Side-chain swaps in a minibinder against a DUF739 family protein

The target was a DUF739 family protein from Veillonella: MSIMSLEKQNKEVVKMIYDYSKLIGRIAELGMTRDGFADAIGISRTSLYQKLRSVSEFTQREIQSAVTVLKLCYEDIPAYFFTLKVQKAKH

The starting minibinder was: NNLGNENASPPVRKAVAVTARFLARVFLYFLGVGRKDKEKGKAYFEEQFKSSRSELLQIKKDAEKKEDKEDVQDIIEQFEGKAERRFADLFENQ

Modelled complex:
């Protein structure tokens, strides 16, 4: 039942890509550009681009700032920042 | 609805929500209380992991289509990998 026993079962880790659709939609809903949002949370335009492509992750400070800037509550954080992208779409 | 996962089946969307909830809960816990008490932090992390993993396994079991079971299994593997990295980052590398 420990995390250590789970390592034996799954050695290969699928690349972790996040779906930021809600975040992007909220920025637009509030009338901000992506550059304006990056500035508001204290990161460069380039840094934001890398995070939205899942090259890097938002830090704790950046998420706290984003919650304030986008007028979110804590219950919004899972959907906005931690939604994994579905790798295999089925129809 | 224009969201990126909107074409996913209901079991897959539910599994994605469970993993997002876990990651966010761990993230929020270590903004505050978890940074100050490592033993309580480990216990909290392990309890949340166990609970979320149990939910994901149930979602897989309840899914009727083989393709949905396979997709939920992929999500479980992503969840386990991310949890392992987060555990190491929080308790073993610092």

Every structure and outcome here was computed, and none was measured in a laboratory.

1. The first mutant swapped F to K at position 27, in the binder's first helix, where the ring had rested against target Q60, I63 and F82. Predicted affinity for the target was greatly reduced, and the swap was discarded. No reliable bound arrangement emerged, probably because a charged amine was a poor substitute for a ring on this largely nonpolar patch.

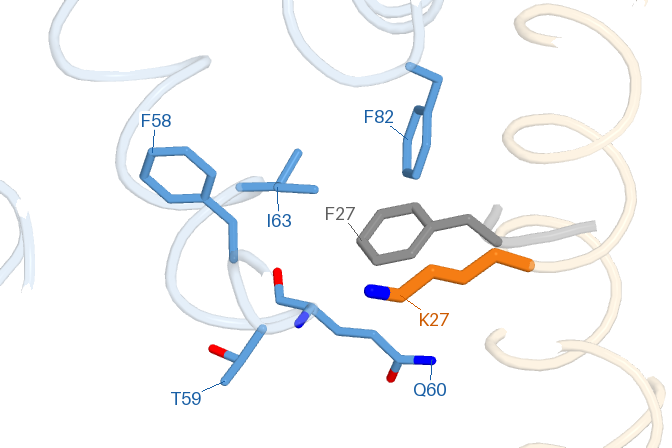
F to K at position 27, overlaid on the earlier pose, with the old side chain gray, the new one orange, and target residues including Q60, I63 and F82 blue. These views use one predicted model apiece and draw its polar contacts as dashes; the text counts only contacts that most of the models share.

2. E to L at position 92, in the third helix, replaced a glutamate that only grazed target M4. Scoring suggested essentially unchanged binding, so the starting design stayed. The leucine merely brushed target E7, apparently too peripheral to matter, although binder E84 no longer lay close to that residue's like charge.

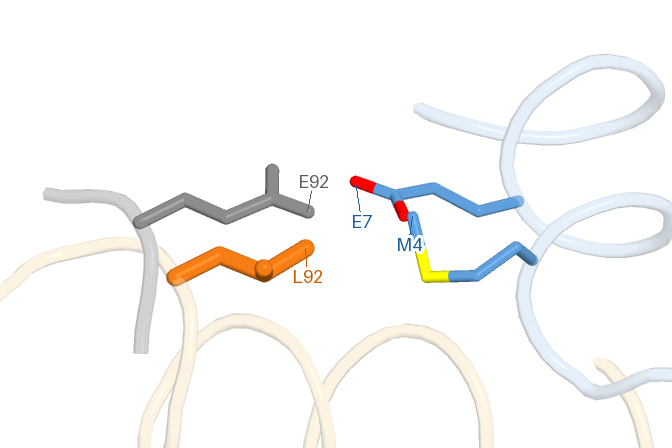
E to L at position 92, beside target M4 and E7.

3. This mutant combined R to K at position 53, D to A at position 71 and F to T at position 87. The arginine had lain against target L6 and the phenylalanine against I3, while the aspartate skimmed K88. Predicted binding deteriorated sharply, and none was kept. The binder could not be placed with confidence. Loss of nonpolar contact may have contributed, but no swap was tested alone.

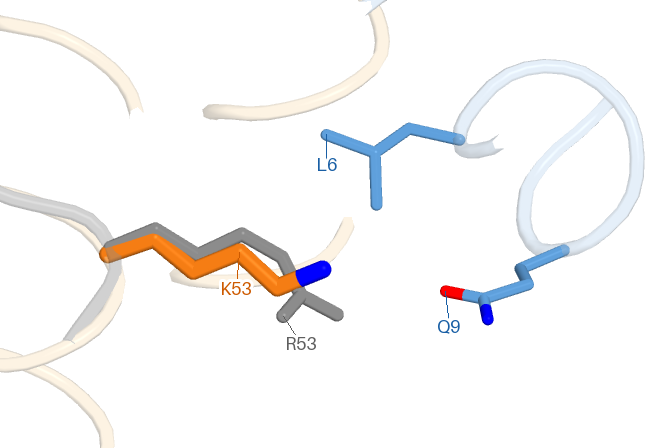
R to K at position 53, overlaid on the earlier pose near target L6 and Q9.

4. L to E at position 31 altered a first-helix residue that had touched target Q60 and Q64. In this mutant, modelled recognition of the target was far poorer, and the leucine stayed. The complex had no dependable geometry. Although both glutamines are polar, packing against them may have shielded the position from water, making a carboxylate costly.

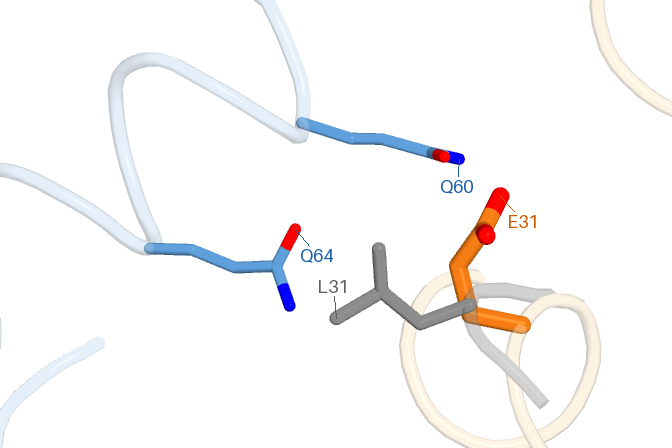
L to E at position 31, overlaid on the earlier pose with target Q60 and Q64.

5. The first helix received T to S at position 19, R to H at position 21 and L to V at position 23. The old residues had, respectively, contacted target L84, grazed P78 and leaned on F82. Computed affinity was greatly reduced, and the set was dropped. The binder's placement became uncertain, possibly because the smaller side chains together covered too little hydrophobic surface.

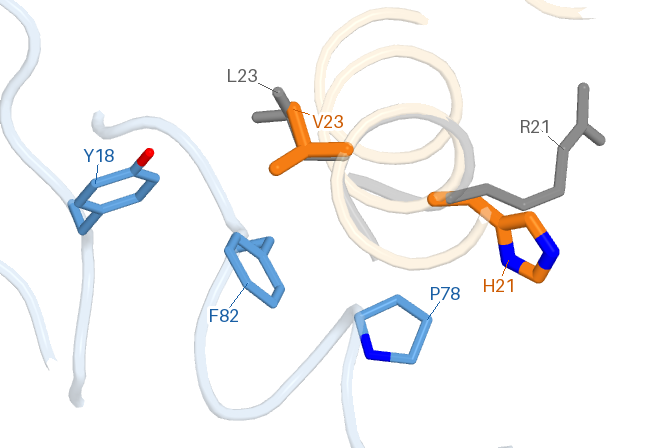
L to V at position 23 and R to H at position 21, overlaid on the earlier pose near target Y18, P78 and F82.

6. F to T at position 27 again replaced the ring that met target Q60, I63 and F82. Scoring suggested much poorer binding, and the phenylalanine was retained. No trustworthy pose was found. Since a small neutral residue had fared badly just as lysine had, the loss of the large hydrophobic ring was a likelier shared cause than charge.

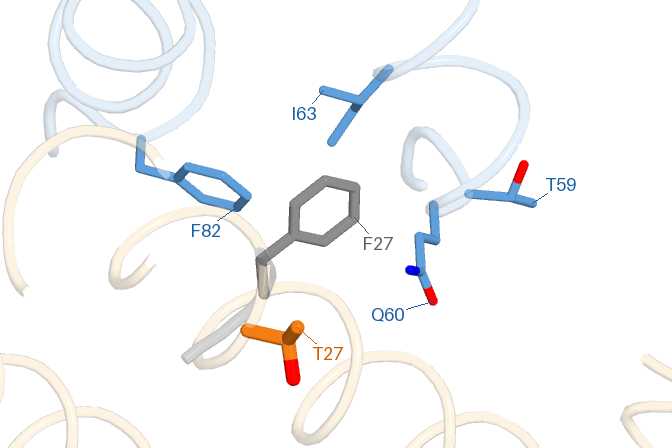
F to T at position 27, with target T59, Q60, I63 and F82.

7. E to N at position 84 removed a third-helix carboxylate that had sat against the similarly charged target E7. For this mutant, predicted binding persisted about unchanged, and the swap was not adopted. The binder shifted so that its N84 met target I3, while its F45 and F87 left I3 and its F49 left target L6. These losses may have offset any relief from repulsion.

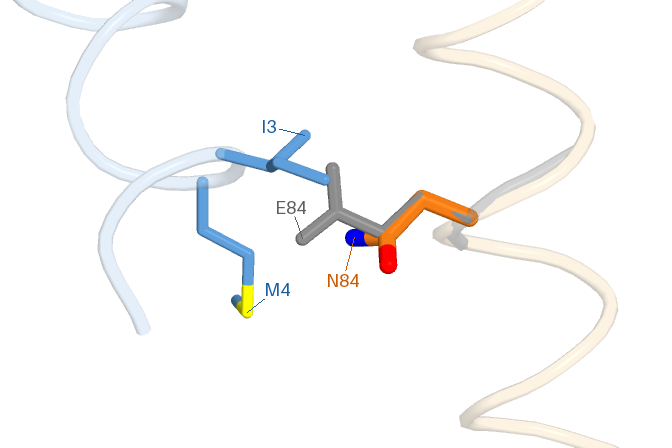
E to N at position 84 near target I3 and M4, with the old binder overlaid on the new pose.

8. L to P at position 23 changed a first-helix contact with target F82. Modelled recognition of the target was far better, and this mutant became the best design so far. The proline still touched F82, but the pose moved. Binder V16 gained target M16 and L84, and binder N5 gained target K85. Binder N5 and V12 stopped packing against target V86, and N5 lost its backbone hydrogen bond to target D19. Proline lacks an amide hydrogen and often bends a helix, so the benefit plausibly came from reseating the binder.

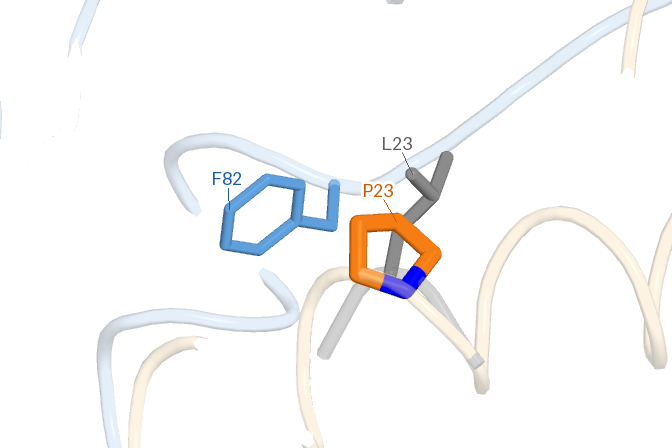
L to P at position 23 beside target F82, with the old binder overlaid on the new pose.

9. N to Q at position 1, in the opening loop, was paired with E to K at position 67, in the third helix. Neither old residue had made a steady target contact. Predicted affinity was about unchanged, and the pair was left out. Binder Q1 formed a backbone-to-backbone hydrogen bond with target K88, binder N2 bonded to target Q87, and the lysine grazed target E12. Binder D71 lost its salt bridge to K88, perhaps cancelling those gains.

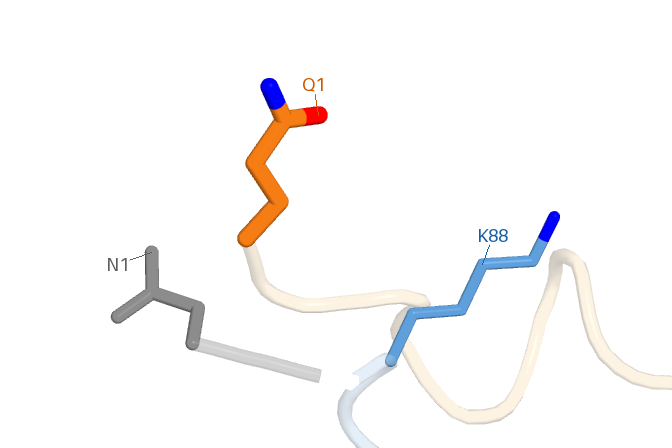
N to Q at position 1 beside target K88, with the old binder overlaid on the new pose.

10. F to Y at position 30 came with F to K at position 87. The former ring had rested on target Q60, while the latter no longer had a consistent partner. Scoring suggested better binding, and both swaps were carried forward. The tyrosine stayed on Q60, and the lysine made no steady contact. Binder L28 gained target P78, and binder R35 packed against and hydrogen-bonded to target Q64, which binder F27 released. A small adjustment of the first helix may have helped, though neither swap could be credited alone.

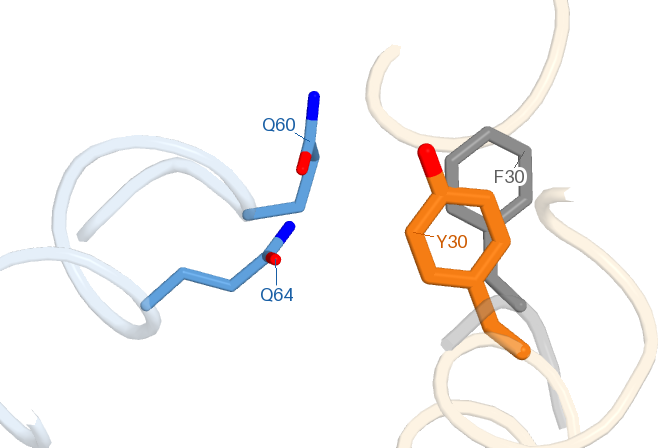
F to Y at position 30, with target Q60 and Q64.

11. The third helix received E to I at position 70, K to L at position 82 and R to I at position 86. The glutamate had lacked a steady partner. The lysine had touched target M16, hydrogen-bonded to Y18 and formed a salt bridge with E57, and the arginine had bonded to the backbone of target F58. Predicted binding deteriorated, and the mutant was set aside. Binder I70 reached target M4 and K8, binder L82 and R85 lay against target E57, and binder I86 had no stable contact. The added packing probably failed to repay the lost polar bonds, which aliphatic side chains cannot form.

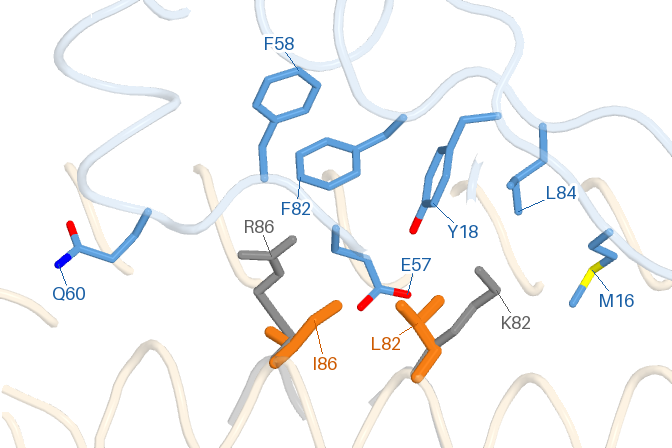
K to L at position 82 and R to I at position 86, among target residues including M16, Y18, E57 and F58.

12. A to F at position 24 enlarged a first-helix side chain that had nestled against target P78 and F82. Computed recognition of the target was far poorer, so the alanine remained. No convincing complex was obtained. A space suited to a methyl group probably could not admit a ring without forcing the helix away.

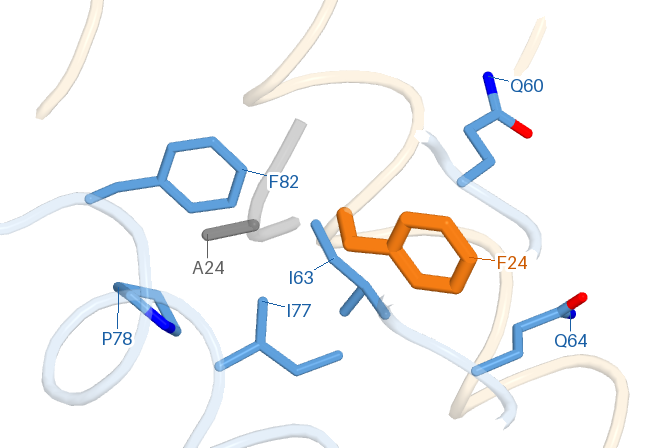
A to F at position 24, among target residues including I63, I77, P78 and F82.

13. This mutant joined P to L at position 23, D to F at position 74 and K to M at position 82. The proline had touched target F82, the aspartate had hydrogen-bonded to the backbone of target V14, and the lysine had engaged target M16, Y18 and E57. Predicted affinity improved, making this the best design so far. The leucine kept the F82 contact, the phenylalanine met target V13, and the methionine lay against target Y18 and L84. Binder L3 left target V86 and Q87, and binder N5 lost a hydrogen bond to the L84 backbone. New hydrophobic packing on the target's strands plausibly outweighed these losses, and proline appeared dispensable in this combination.

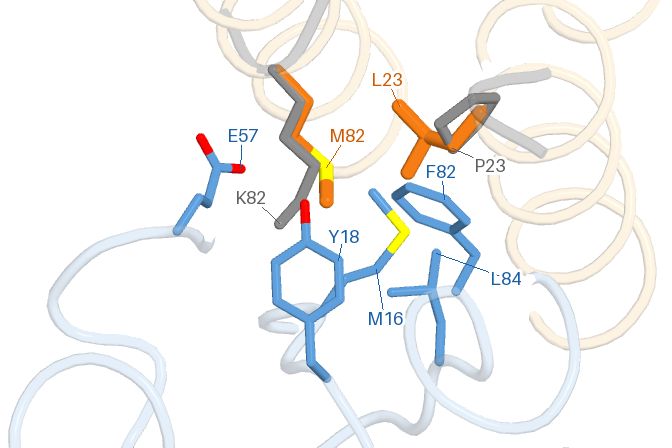
K to M at position 82 and P to L at position 23, with target M16, Y18, E57, F82 and L84.

14. A to L at position 8 accompanied D to N at position 71. The loop alanine had skimmed target V86, and the aspartate had rested on target V14. Scoring suggested little change in binding, and neither swap was kept. The leucine packed against V86 and the asparagine stayed on V14. Binder N2 bonded to target Q87 and binder L3 met target K88, but binder M82 left target L84. Contacts from a presumably flexible loop may have been worth little.

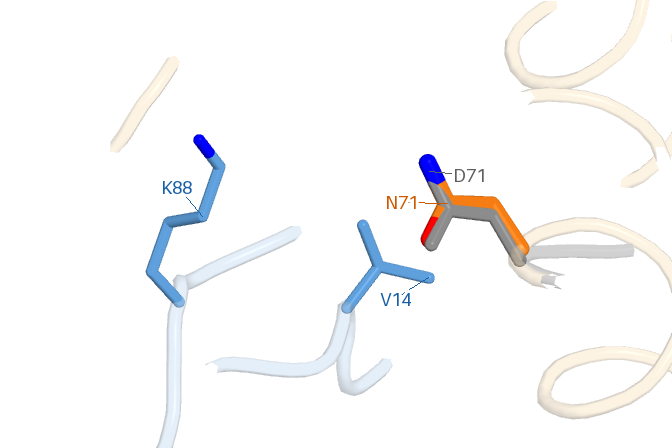
D to N at position 71, with target V14 and K88.

15. L to F at position 23 and D to A at position 71 replaced residues touching target F82 and V14, respectively. For this mutant, binding was expected to persist about unchanged, and the best design so far stood. Both new residues kept those partners, suggesting some tolerance of size. The binder's opening loop gained contacts with target K85 and K88, while binder A24 and R86 left target F82 and binder E70 lost its salt bridge to target K11.

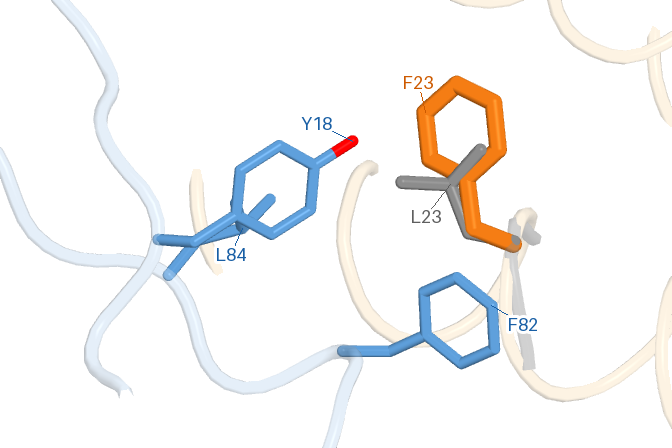
L to F at position 23, with target Y18, F82 and L84.

16. This mutant carried L to F at position 28, L to H at position 31 and E to N at position 70. Binder L28 had touched target Y74 and P78, binder L31 had touched target Q64 and Y74, and the glutamate had paired with target K11. Modelled recognition was poorer, and the swaps were rejected. In a different pose, the phenylalanine met target Q60, I63 and I77, the histidine met Q60, and the asparagine grazed target K88. Losing the leucines' fit against Y74, the salt bridge, or both could have been responsible.

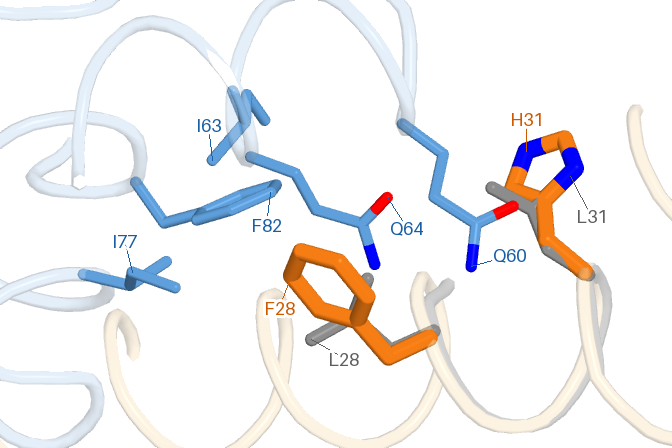
L to F at position 28 and L to H at position 31 near target Q60, I63 and I77, with the old binder overlaid on the new pose.

The best design overall was mutant 13: NNLGNENASPPVRKAVAVTARFLARVFLYYLGVGRKDKEKGKAYFEEQFKSSRSELLQIKKDAEKKEDKEDVQFIIEQFEGMAERRKADLFENQ

It differed from the start by Y30, F74, M82 and K87, and was predicted to bind far better, with a confidently modelled interface.

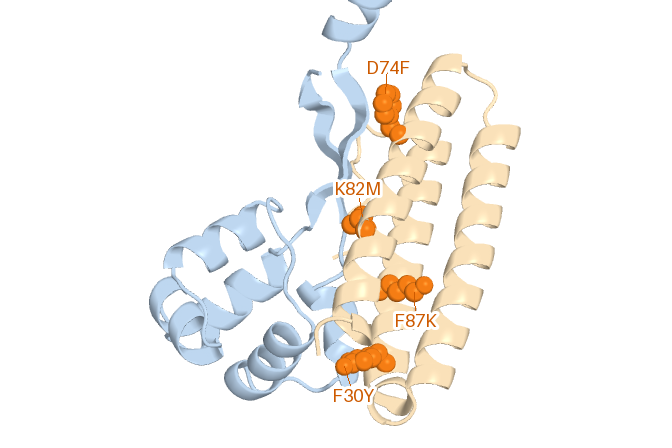
The final complex, with the target pale blue, the binder pale orange and the side chains that differ from the start as orange spheres.

The predictions favored a hydrophobic first helix against target I63, Y74, I77, P78 and F82. On the binder, this meant a large ring at position 27, a small residue at 24 and leucine at 31, probably also at 28. Position 23 accommodated proline, leucine or phenylalanine, depending on context. Binder Y30 and R35 met target Q60 and Q64, while binder V16 and T19 covered target M16 and L84.

On the third helix, the favored design combined nonpolar F74 and M82, facing the target's strands, with polar partners nearby. Binder Q78 hydrogen-bonded to the target backbone at V14 and M16, as binder R86 did at F58, and binder E70 and R85 formed salt bridges with target K11 and E57.

The predictions argued against a charged or small polar residue at binder position 27, an acid at 31 and bulk at 24. Less certainly, since the swaps came in groups, they disfavored trimming positions 19, 21 and 23 together or making 70, 82 and 86 all aliphatic. Extra contacts from the opening loop brought no clear predicted gain.